# Shaping a nanobody interface against acetone carboxylase

The starting design is a nanobody (VHH) of 118 residues that rests its CDR3 loop and part of CDR2 against acetone carboxylase from Actinomycetes. The target sequence may represent just one domain of the protein.

Target: MADSGPAETRCSRRDCRASATWALVWNNPKVHTPDRRKVWVACDEHREYLTSFLDARGFLREVTPMAEFEG

Starting nanobody: QVQLVETGGGLVQPGGSLKLSCAASGSSISDAQVGWYRQAPGKQRELVATMNDDGVTYSEDSVKGRFTISRDNAKNTVYLQMNSLKPEDTAVYYCNAWWESRPGEDYWGQGTQVTVSS

Folding the sequences together gives this model.
């Protein structure tokens, strides 16, 4: 289990310097087992864009505020 | 800047074959998620086949056994071999690439027309 200490996590979108406020859990069900958990993180500005990217492909599994995210 | 350029489309009779190529530039596709999608007139774009960065492939049931995705990392090129073509395969075919390490960076080619008609 990863320790998410106090260091600020930045949004995964390229060139974005905002703090991440959302965790987006995903996998590609066509090539991954159902229990595979890949994670992108997003600021409020990019949350919808990144969730839409994943959801359009059927990859999105969970959208969780970073404060509540366990890993 | 990443660019993807599809070639290989055309007019073909039912039962025929075509091989589509997608030449990538601006970044290596060796660690990319790559795929082919298609869009017929009046329909939403749909996945045809995909290959992850480990080389694991998937093809939709409608094309399974007939279409094969592959890539040649030395040529930075993705392929779609299409056999036993049917009229319902008529569509514009788009090459797609994206990287897990670059969330939201989604690259598409311009598309190449495949028309299957007697």
């Amino acid at each position: 289990m990863a320790d998410s200490g106090p260091a600020e996590t930045r949004c995964s979108r390229r060139d974005c310097r905002a703090s991440a406020t959302w965790a987006l859990v995903w996998n590609n069900p066509k090539v991954h087992t159902p229990d595979r958990r890949k994670v992108w993180v997003a600021c409020d500005e990019h949350r919808e864009y990144l969730t839409s990217f994943l959801d359009a492909r059927g990859f999105l599994r969970e959208v969780t505020p970073m404060a509540e995210f366990e890993g | 800047q990443v660019q993807l350029v599809e070639t290989g489309g055309g007019l073909v009779q039912p039962g025929g074959s075509l091989k589509l190529s997608c030449a990538a530039s601006g970044s290596s596709i060796s660690d990319a998620q790559v795929g082919w999608y298609r869009q017929a007139p009046g329909k939403q774009r749909e996945l045809v086949a995909t290959m992850n960065d480990d080389g694991v492939t998937y093809s939709e049931d409608s094309v399974k056994g007939r279409f094969t995705i592959s890539r040649d990392n030395a040529k930075n090129t993705v392929y779609l071999q299409m056999n036993s073509l049917k009229p319902e395969d008529t569509a514009v075919y788009y090459c797609n690439a994206w990287w897990e390490s670059r969330p939201g960076e989604d690259y598409w080619g311009q598309g190449t027309q495949v028309t299957v008609s007697s």

All structures and binding outcomes described here are predictions, with no affinity measurements behind them. Residues are numbered sequentially along each chain, not by an antibody convention.

In the binder's CDR3, W98 lies against an aromatic patch formed by target W26, W40, F53 and F59, while P103 and G104 meet the neighboring surface. Around them, binder E100, E105 and D106 form salt bridges with target K38, R14 and R57, respectively. CDR2 touches a target loop at K30 and V31, and binder framework residue E60 also pairs with that lysine.

Each candidate is made from the best design so far, called the parent, and is compared with it.

## CDR2 and the contacts with the target's helical face

The first candidate combines T50Y, Y58L and G104Y. In the parent, T50 has no stable contact, Y58 rests against target K30, and G104 makes a backbone hydrogen bond with target Y49. The combination is predicted to impair binding and is dropped. The nanobody cannot be placed reliably on the target, so its new contacts are unknown, and no single substitution can be blamed.

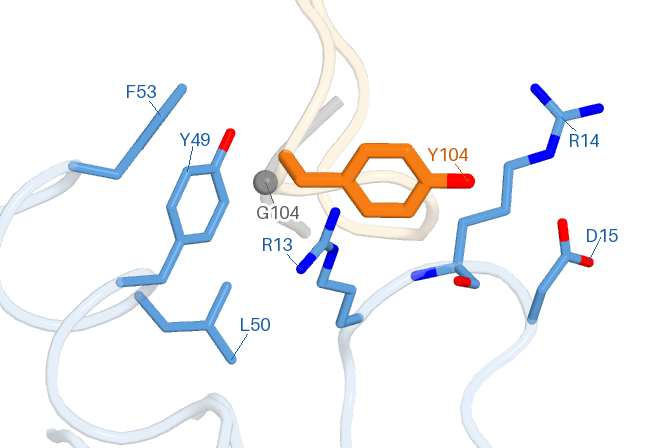
G104Y is shown near target Y49, L50 and F53, with the old side chain in gray, the new one in orange and target residues in blue. Only one of the repeated predictions is pictured each time, with dashes for its possible hydrogen bonds; the text goes by what most predictions agree on, which may be fewer bonds.

D106E lengthens an acidic side chain that touches target F53 and forms a salt bridge with target R57. This candidate is predicted to bind more tightly and becomes the parent. E106 keeps the same partners, so the contacts alone do not explain the gain. Its extra methylene group may let the carboxylate reach the arginine more comfortably.

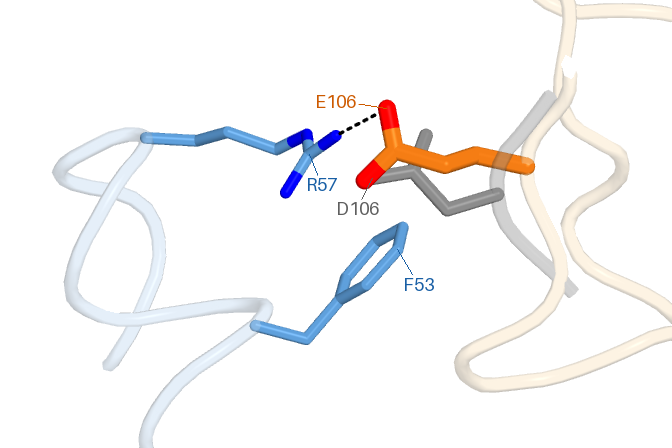
D106E is shown beside target F53 and R57.

The next candidate carries D54N, W98D and P103M. Binder D54 only grazes target R36, whereas W98 covers the aromatic patch and P103 fits against target S12, W40 and L50. Predicted binding is reduced, and the parent stays. No dependable arrangement of the complex emerges. Putting a small, charged aspartate against aromatic rings is a plausible cost, although the accompanying substitutions may contribute.

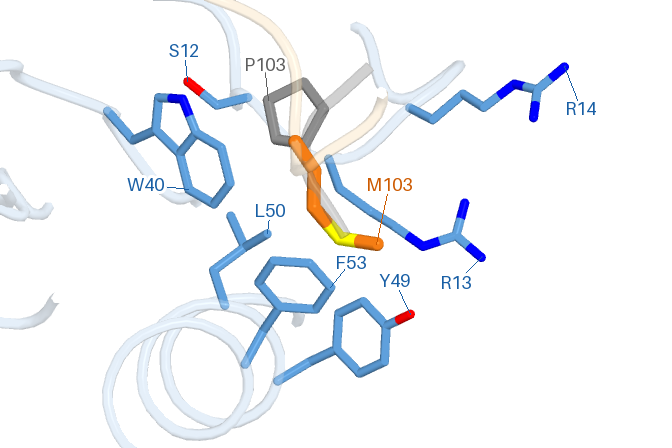
P103M is shown with nearby target residues, including S12, W40 and L50.

N52L, Y58F and G104P together alter residues that contact target V31, K30 and Y49, respectively. The candidate ranks worse and is set aside, with its position on the target uncertain. Proline restricts the backbone and lacks an amide hydrogen, so it could disturb the hydrogen bond at binder position 104, but that effect is not isolated here.

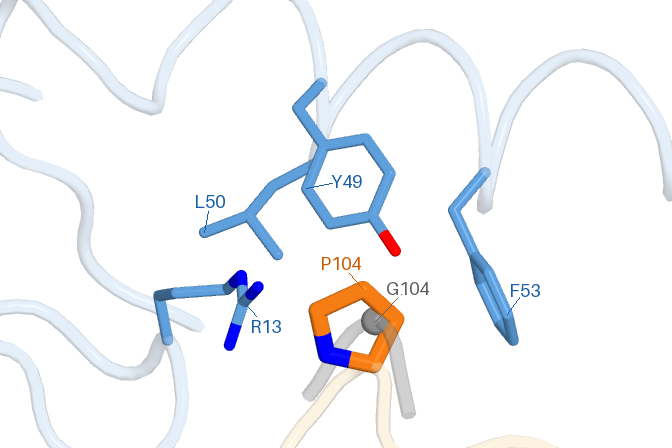
G104P is shown among target R13, Y49, L50 and F53.

## CDR1 at the margin of the interface

Q33I replaces a polar CDR1 residue that makes no persistent contact with the target. The substitution is predicted to improve binding and is carried forward with E106. I33 makes no persistent contact either, while binder E105 loses its close packing with target R14 but keeps the salt bridge. These contacts offer no clear reason for the gain; an indirect effect on loop shape is possible.

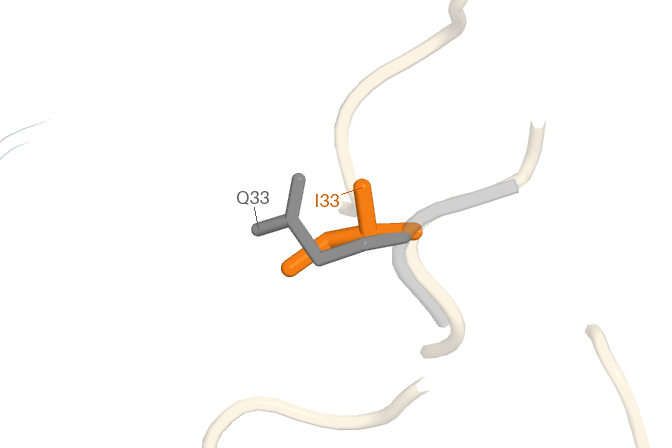
Q33I is shown on the binder, with no target residue near enough to be drawn.

## The CDR3 loop and its charged neighbors

E100Q removes a charge while nearly preserving shape. The parent's E100 lies along target W26 and K38, forms a salt bridge with that lysine, and makes a backbone hydrogen bond with target W40. The candidate is predicted to bind more weakly, so glutamate stays. Q100 retains the packing and the backbone bond, but an ordinary hydrogen bond replaces the salt bridge. This suggests that target K38 is better served by a negatively charged partner.

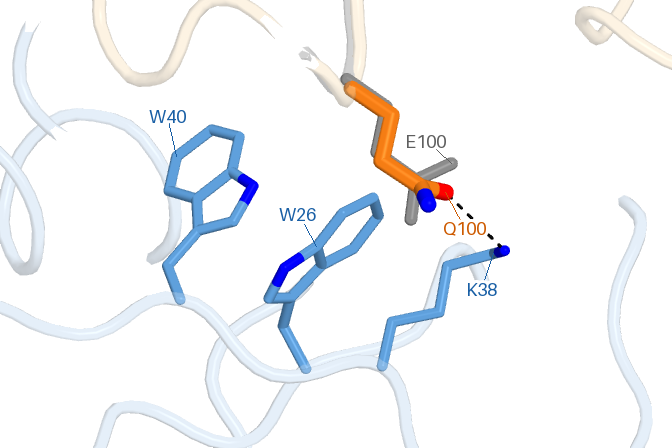
E100Q is shown with target W26, K38 and W40.

P103L, G104D and E105D change a continuous stretch of CDR3. In the parent, the proline meets target S12, W40 and L50, the glycine bonds to target Y49, and the glutamate pairs with target R14. Predicted binding is greatly reduced, and the candidate is discarded. Its placement is too uncertain to describe contacts. Proline and glycine both have unusual backbone preferences, so replacing them together may reshape the loop.

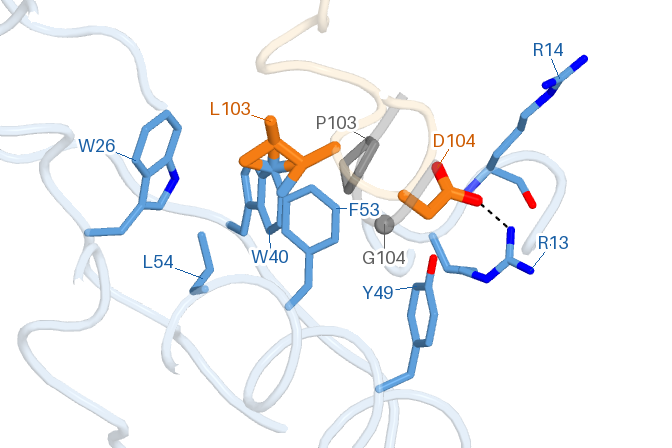
P103L and G104D are shown near target residues including R14, W40, Y49 and F53.

Another candidate joins Y58F, G104R and E105D, at positions that touch target K30, Y49 and R14, respectively. It ranks far worse than the parent and is not kept. No trustworthy binding geometry is found. An arginine at binder position 104 would bring bulk and positive charge close to target R13 and R14, which is one possible explanation among these simultaneous changes.

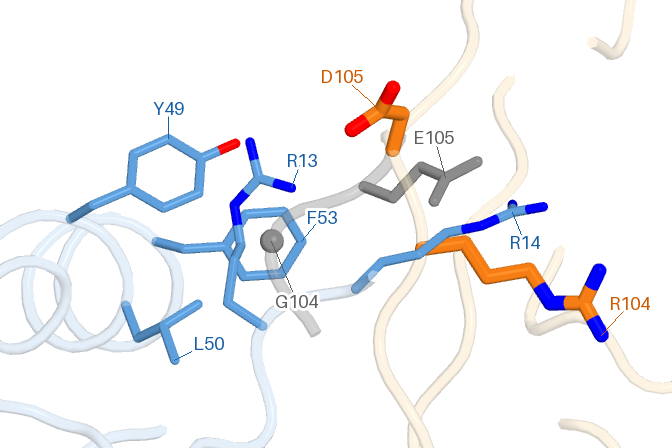
G104R and E105D are laid onto the parent's pose, near target R13, R14, Y49, L50 and F53.

E105H alone replaces the acidic partner of target R14. It is predicted to impair binding, and the parent is retained. The modelled complex is unreliable, but histidine is mostly uncharged at neutral pH and would be a poor substitute in a salt bridge. The likely lesson is that this position benefits from negative charge.

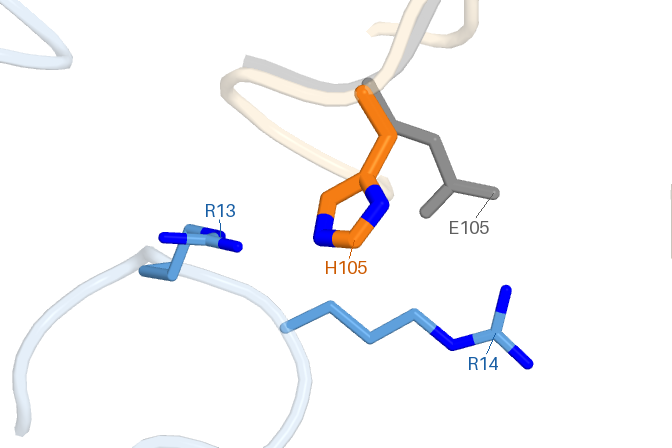
E105H is shown next to target R13 and R14.

P103L returns in combination with G104T and E106P. The original residues span the contacts with target S12, W40, L50 and Y49, together with those that E106 makes to target F53 and R57. This candidate is predicted to bind much more weakly and is dropped. It has no well-defined position on the target. Losing an acid, moving a proline and replacing a glycine could each contribute.

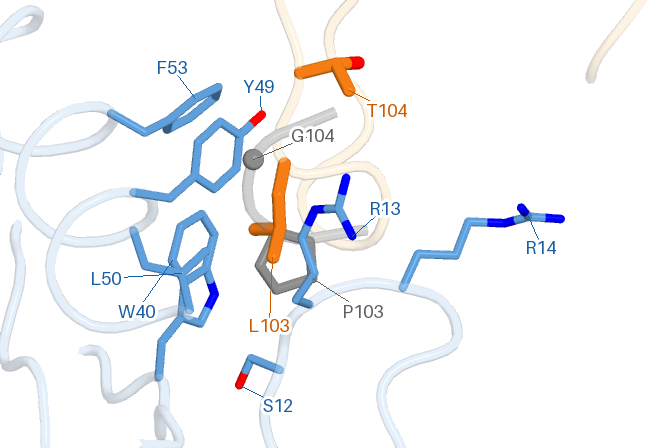
P103L and G104T are shown with target residues including S12, W40, Y49 and L50.

N52F, W98Y and R102W each introduce an aromatic side chain. In the parent, N52 touches target V31, W98 occupies the aromatic patch, and R102 sits near the like charge of target R14. The set is predicted to impair binding severely, so the parent stands. With no credible model of the new contacts, the cause is unresolved. Any relief of repulsion between the arginines appears to be outweighed.

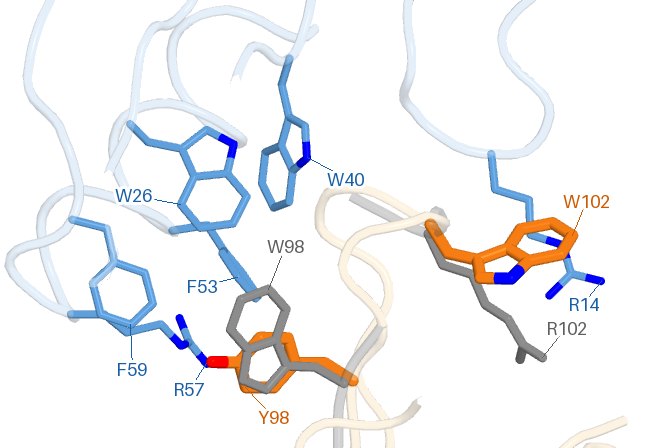
W98Y and R102W are shown with target R14, W26, W40, F53, R57 and F59.

V56I, E100G and G104P come next. Binder V56 leans on target V31, E100 engages target W26, K38 and W40, and G104 bonds to target Y49. The candidate ranks far worse and is rejected, and its orientation on the target is uncertain. Glycine at position 100 removes both a charge and a packing surface, which may compound a backbone constraint from proline at 104.

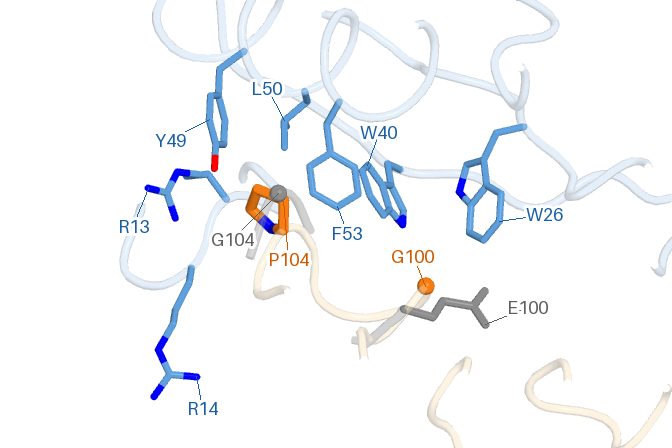
G104P and E100G are shown near target residues including W26, W40 and Y49.

G104S tests the glycine by itself, adding a small side chain where the backbone bonds to target Y49. Predicted binding is sharply reduced, and glycine is kept. Even this modest substitution leaves the complex poorly defined. The position may lack room for a side chain or require backbone angles that favor glycine. Either reading fits the losses in all the candidates carrying tyrosine, proline, aspartate, arginine or threonine here.

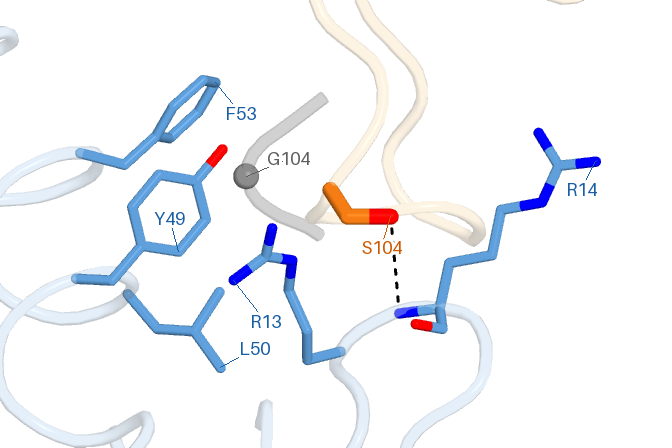
G104S is shown among target R13, R14, Y49, L50 and F53.

## The aromatic patch and the surrounding loops

N52D, V56L and W98F alter both CDR2 and CDR3. The parent's N52 and V56 touch target V31, while W98 contacts target W26, W40, F53 and F59. This candidate is predicted to bind much more tightly, and all its substitutions pass into the new parent.

Binder D52 now lies against target H32 and forms a salt bridge with target K38. L56 stays on target V31, and F98 meets target W26, F53, R57 and F59. Elsewhere in the binder, I33 reaches target W26, D53 pairs with target K38, and D54 hydrogen bonds to target H32. The salt bridges from binder E60 to target K30 and from binder E100 to target K38 disappear. CDR2 thus seems to take over the pairing with K38, perhaps helped by a smaller ring at position 98, although the credit cannot be divided among the substitutions.

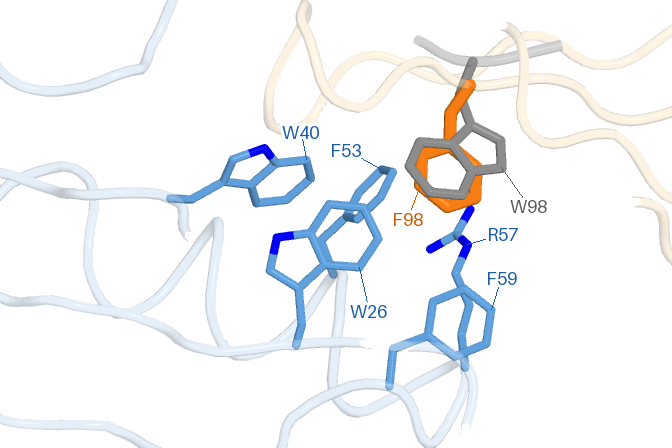
W98F is shown against target W26, W40, F53, R57 and F59.

P103R replaces the proline that contacts target S12, W40 and L50 and, in this parent, makes a backbone hydrogen bond with target R13. It ranks far worse, so proline stays. R103 still touches target S12 and W40 and adds a hydrogen bond to the serine, but loses target L50 and R13.

The effects spread. Binder I33 leaves target W26, binder D52 trades target H32 and K38 for V31, and the earlier salt bridges of binder E60 and E100 return. Proline's compact, rigid ring probably helps hold CDR3 in a shape that lets the other loops engage.

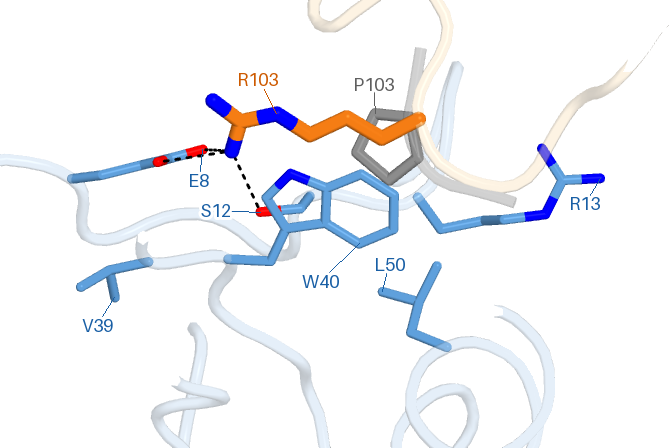
P103R is shown with target residues including S12, R13, W40 and L50.

I33W, N96R and F98I are introduced together. In the parent, I33 touches target W26, N96 just brushes target R57, and F98 contacts target W26, F53, R57 and F59. Predicted binding is greatly reduced, and the parent is unchanged.

W33 spreads across target W26, N27, N28, H32, K38 and F59, but I98 retains only target F53, and R96 scarcely reaches target F59. Binder D52 loses its salt bridge to target K38, D54 its bond to target H32, and L56 its contact with target V31. New contacts link binder D52, D54 and E60 to target V31, R36 and K30, respectively. These and the broad tryptophan contact apparently fail to compensate for disrupting the aromatic patch and CDR2.

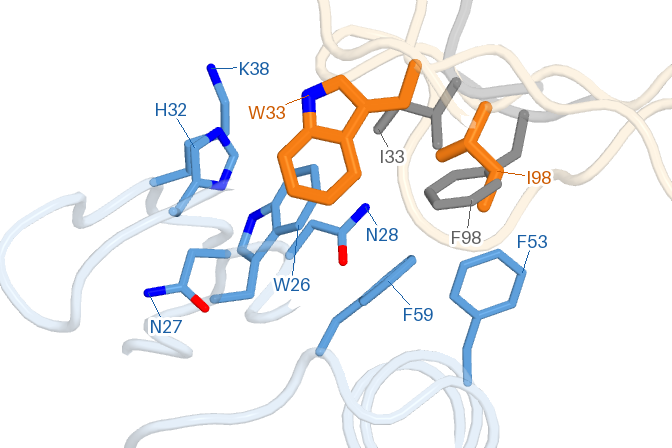
I33W and F98I are shown near target residues including W26, H32, K38, F53 and F59.

Another combination is I29V, T50H and E105D. Binder I29 has no lasting contact, T50 lightly touches target N28, and E105 pairs with target R14. Predicted binding is improved, and this candidate becomes the parent. V29 remains out of contact, H50 hydrogen bonds to target N28 and rests against target F59, and D105 forms salt bridges with both target R13 and R14. Either set of new contacts could account for the gain. E105D also appears in earlier, much poorer candidates, but those lack G104, which may have masked its effect.

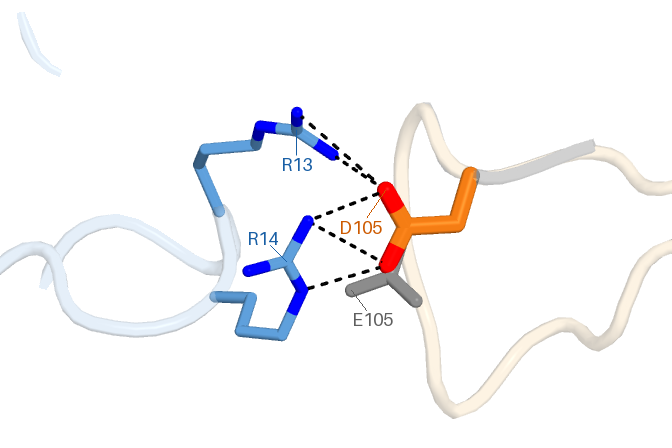
E105D is shown beside target R13 and R14.

F98I is now made alone, in a parent whose F98 contacts target W26, W40, F53, R57 and F59. The candidate is predicted to bind more weakly, and phenylalanine is retained. I98 touches only target F53. Hydrophobic character alone seems insufficient, since a short, branched side chain cannot span the patch as a flat ring does.

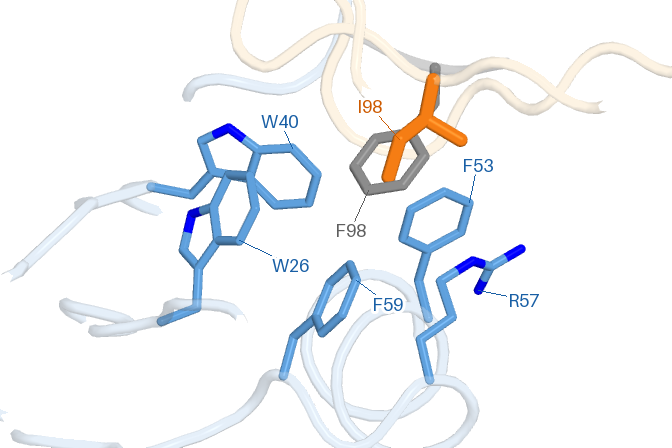
F98I is shown against target W26, W40, F53, R57 and F59.

## The interface as a whole

The best design overall carries I29V, Q33I, T50H, N52D, V56L, W98F, E105D and D106E. It ranks far better than the starting nanobody, and its interface is predicted with confidence.

Final nanobody: QVQLVETGGGLVQPGGSLKLSCAASGSSVSDAIVGWYRQAPGKQRELVAHMDDDGLTYSEDSVKGRFTISRDNAKNTVYLQMNSLKPEDTAVYYCNAFWESRPGDEYWGQGTQVTVSS

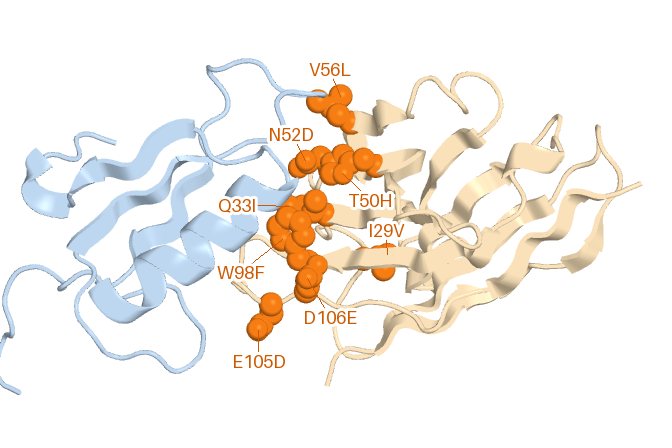
The whole final complex is shown with the target in pale blue, the binder in pale orange and side chains that differ from the start as orange spheres.

The predictions favor a binder that covers the target's aromatic patch with a ring at position 98. Phenylalanine serves in the best design and outperforms isoleucine directly, while its apparent advantage over tryptophan comes only in combination. Beside it, binder P103 and G104 seem to set the fit against target W40, Y49 and L50.

Around this center, the predictions favor acidic side chains facing the target's basic ones. Binder D52, D53 and D54 share target R36 and K38, D105 meets target R13 and R14, and E106 meets target R57. Binder E100 keeps its packing and its backbone bond to target W40. Supporting contacts come from nonpolar I33 and L56 against target W26 and V31, and from H50 and Y58, which hydrogen bond to target N28 and K30.

The substitutions to avoid, on this computed evidence, are those that add a side chain at binder position 104, replace the proline at 103, remove the ring at 98, or leave target R14 or K38 without an acidic partner.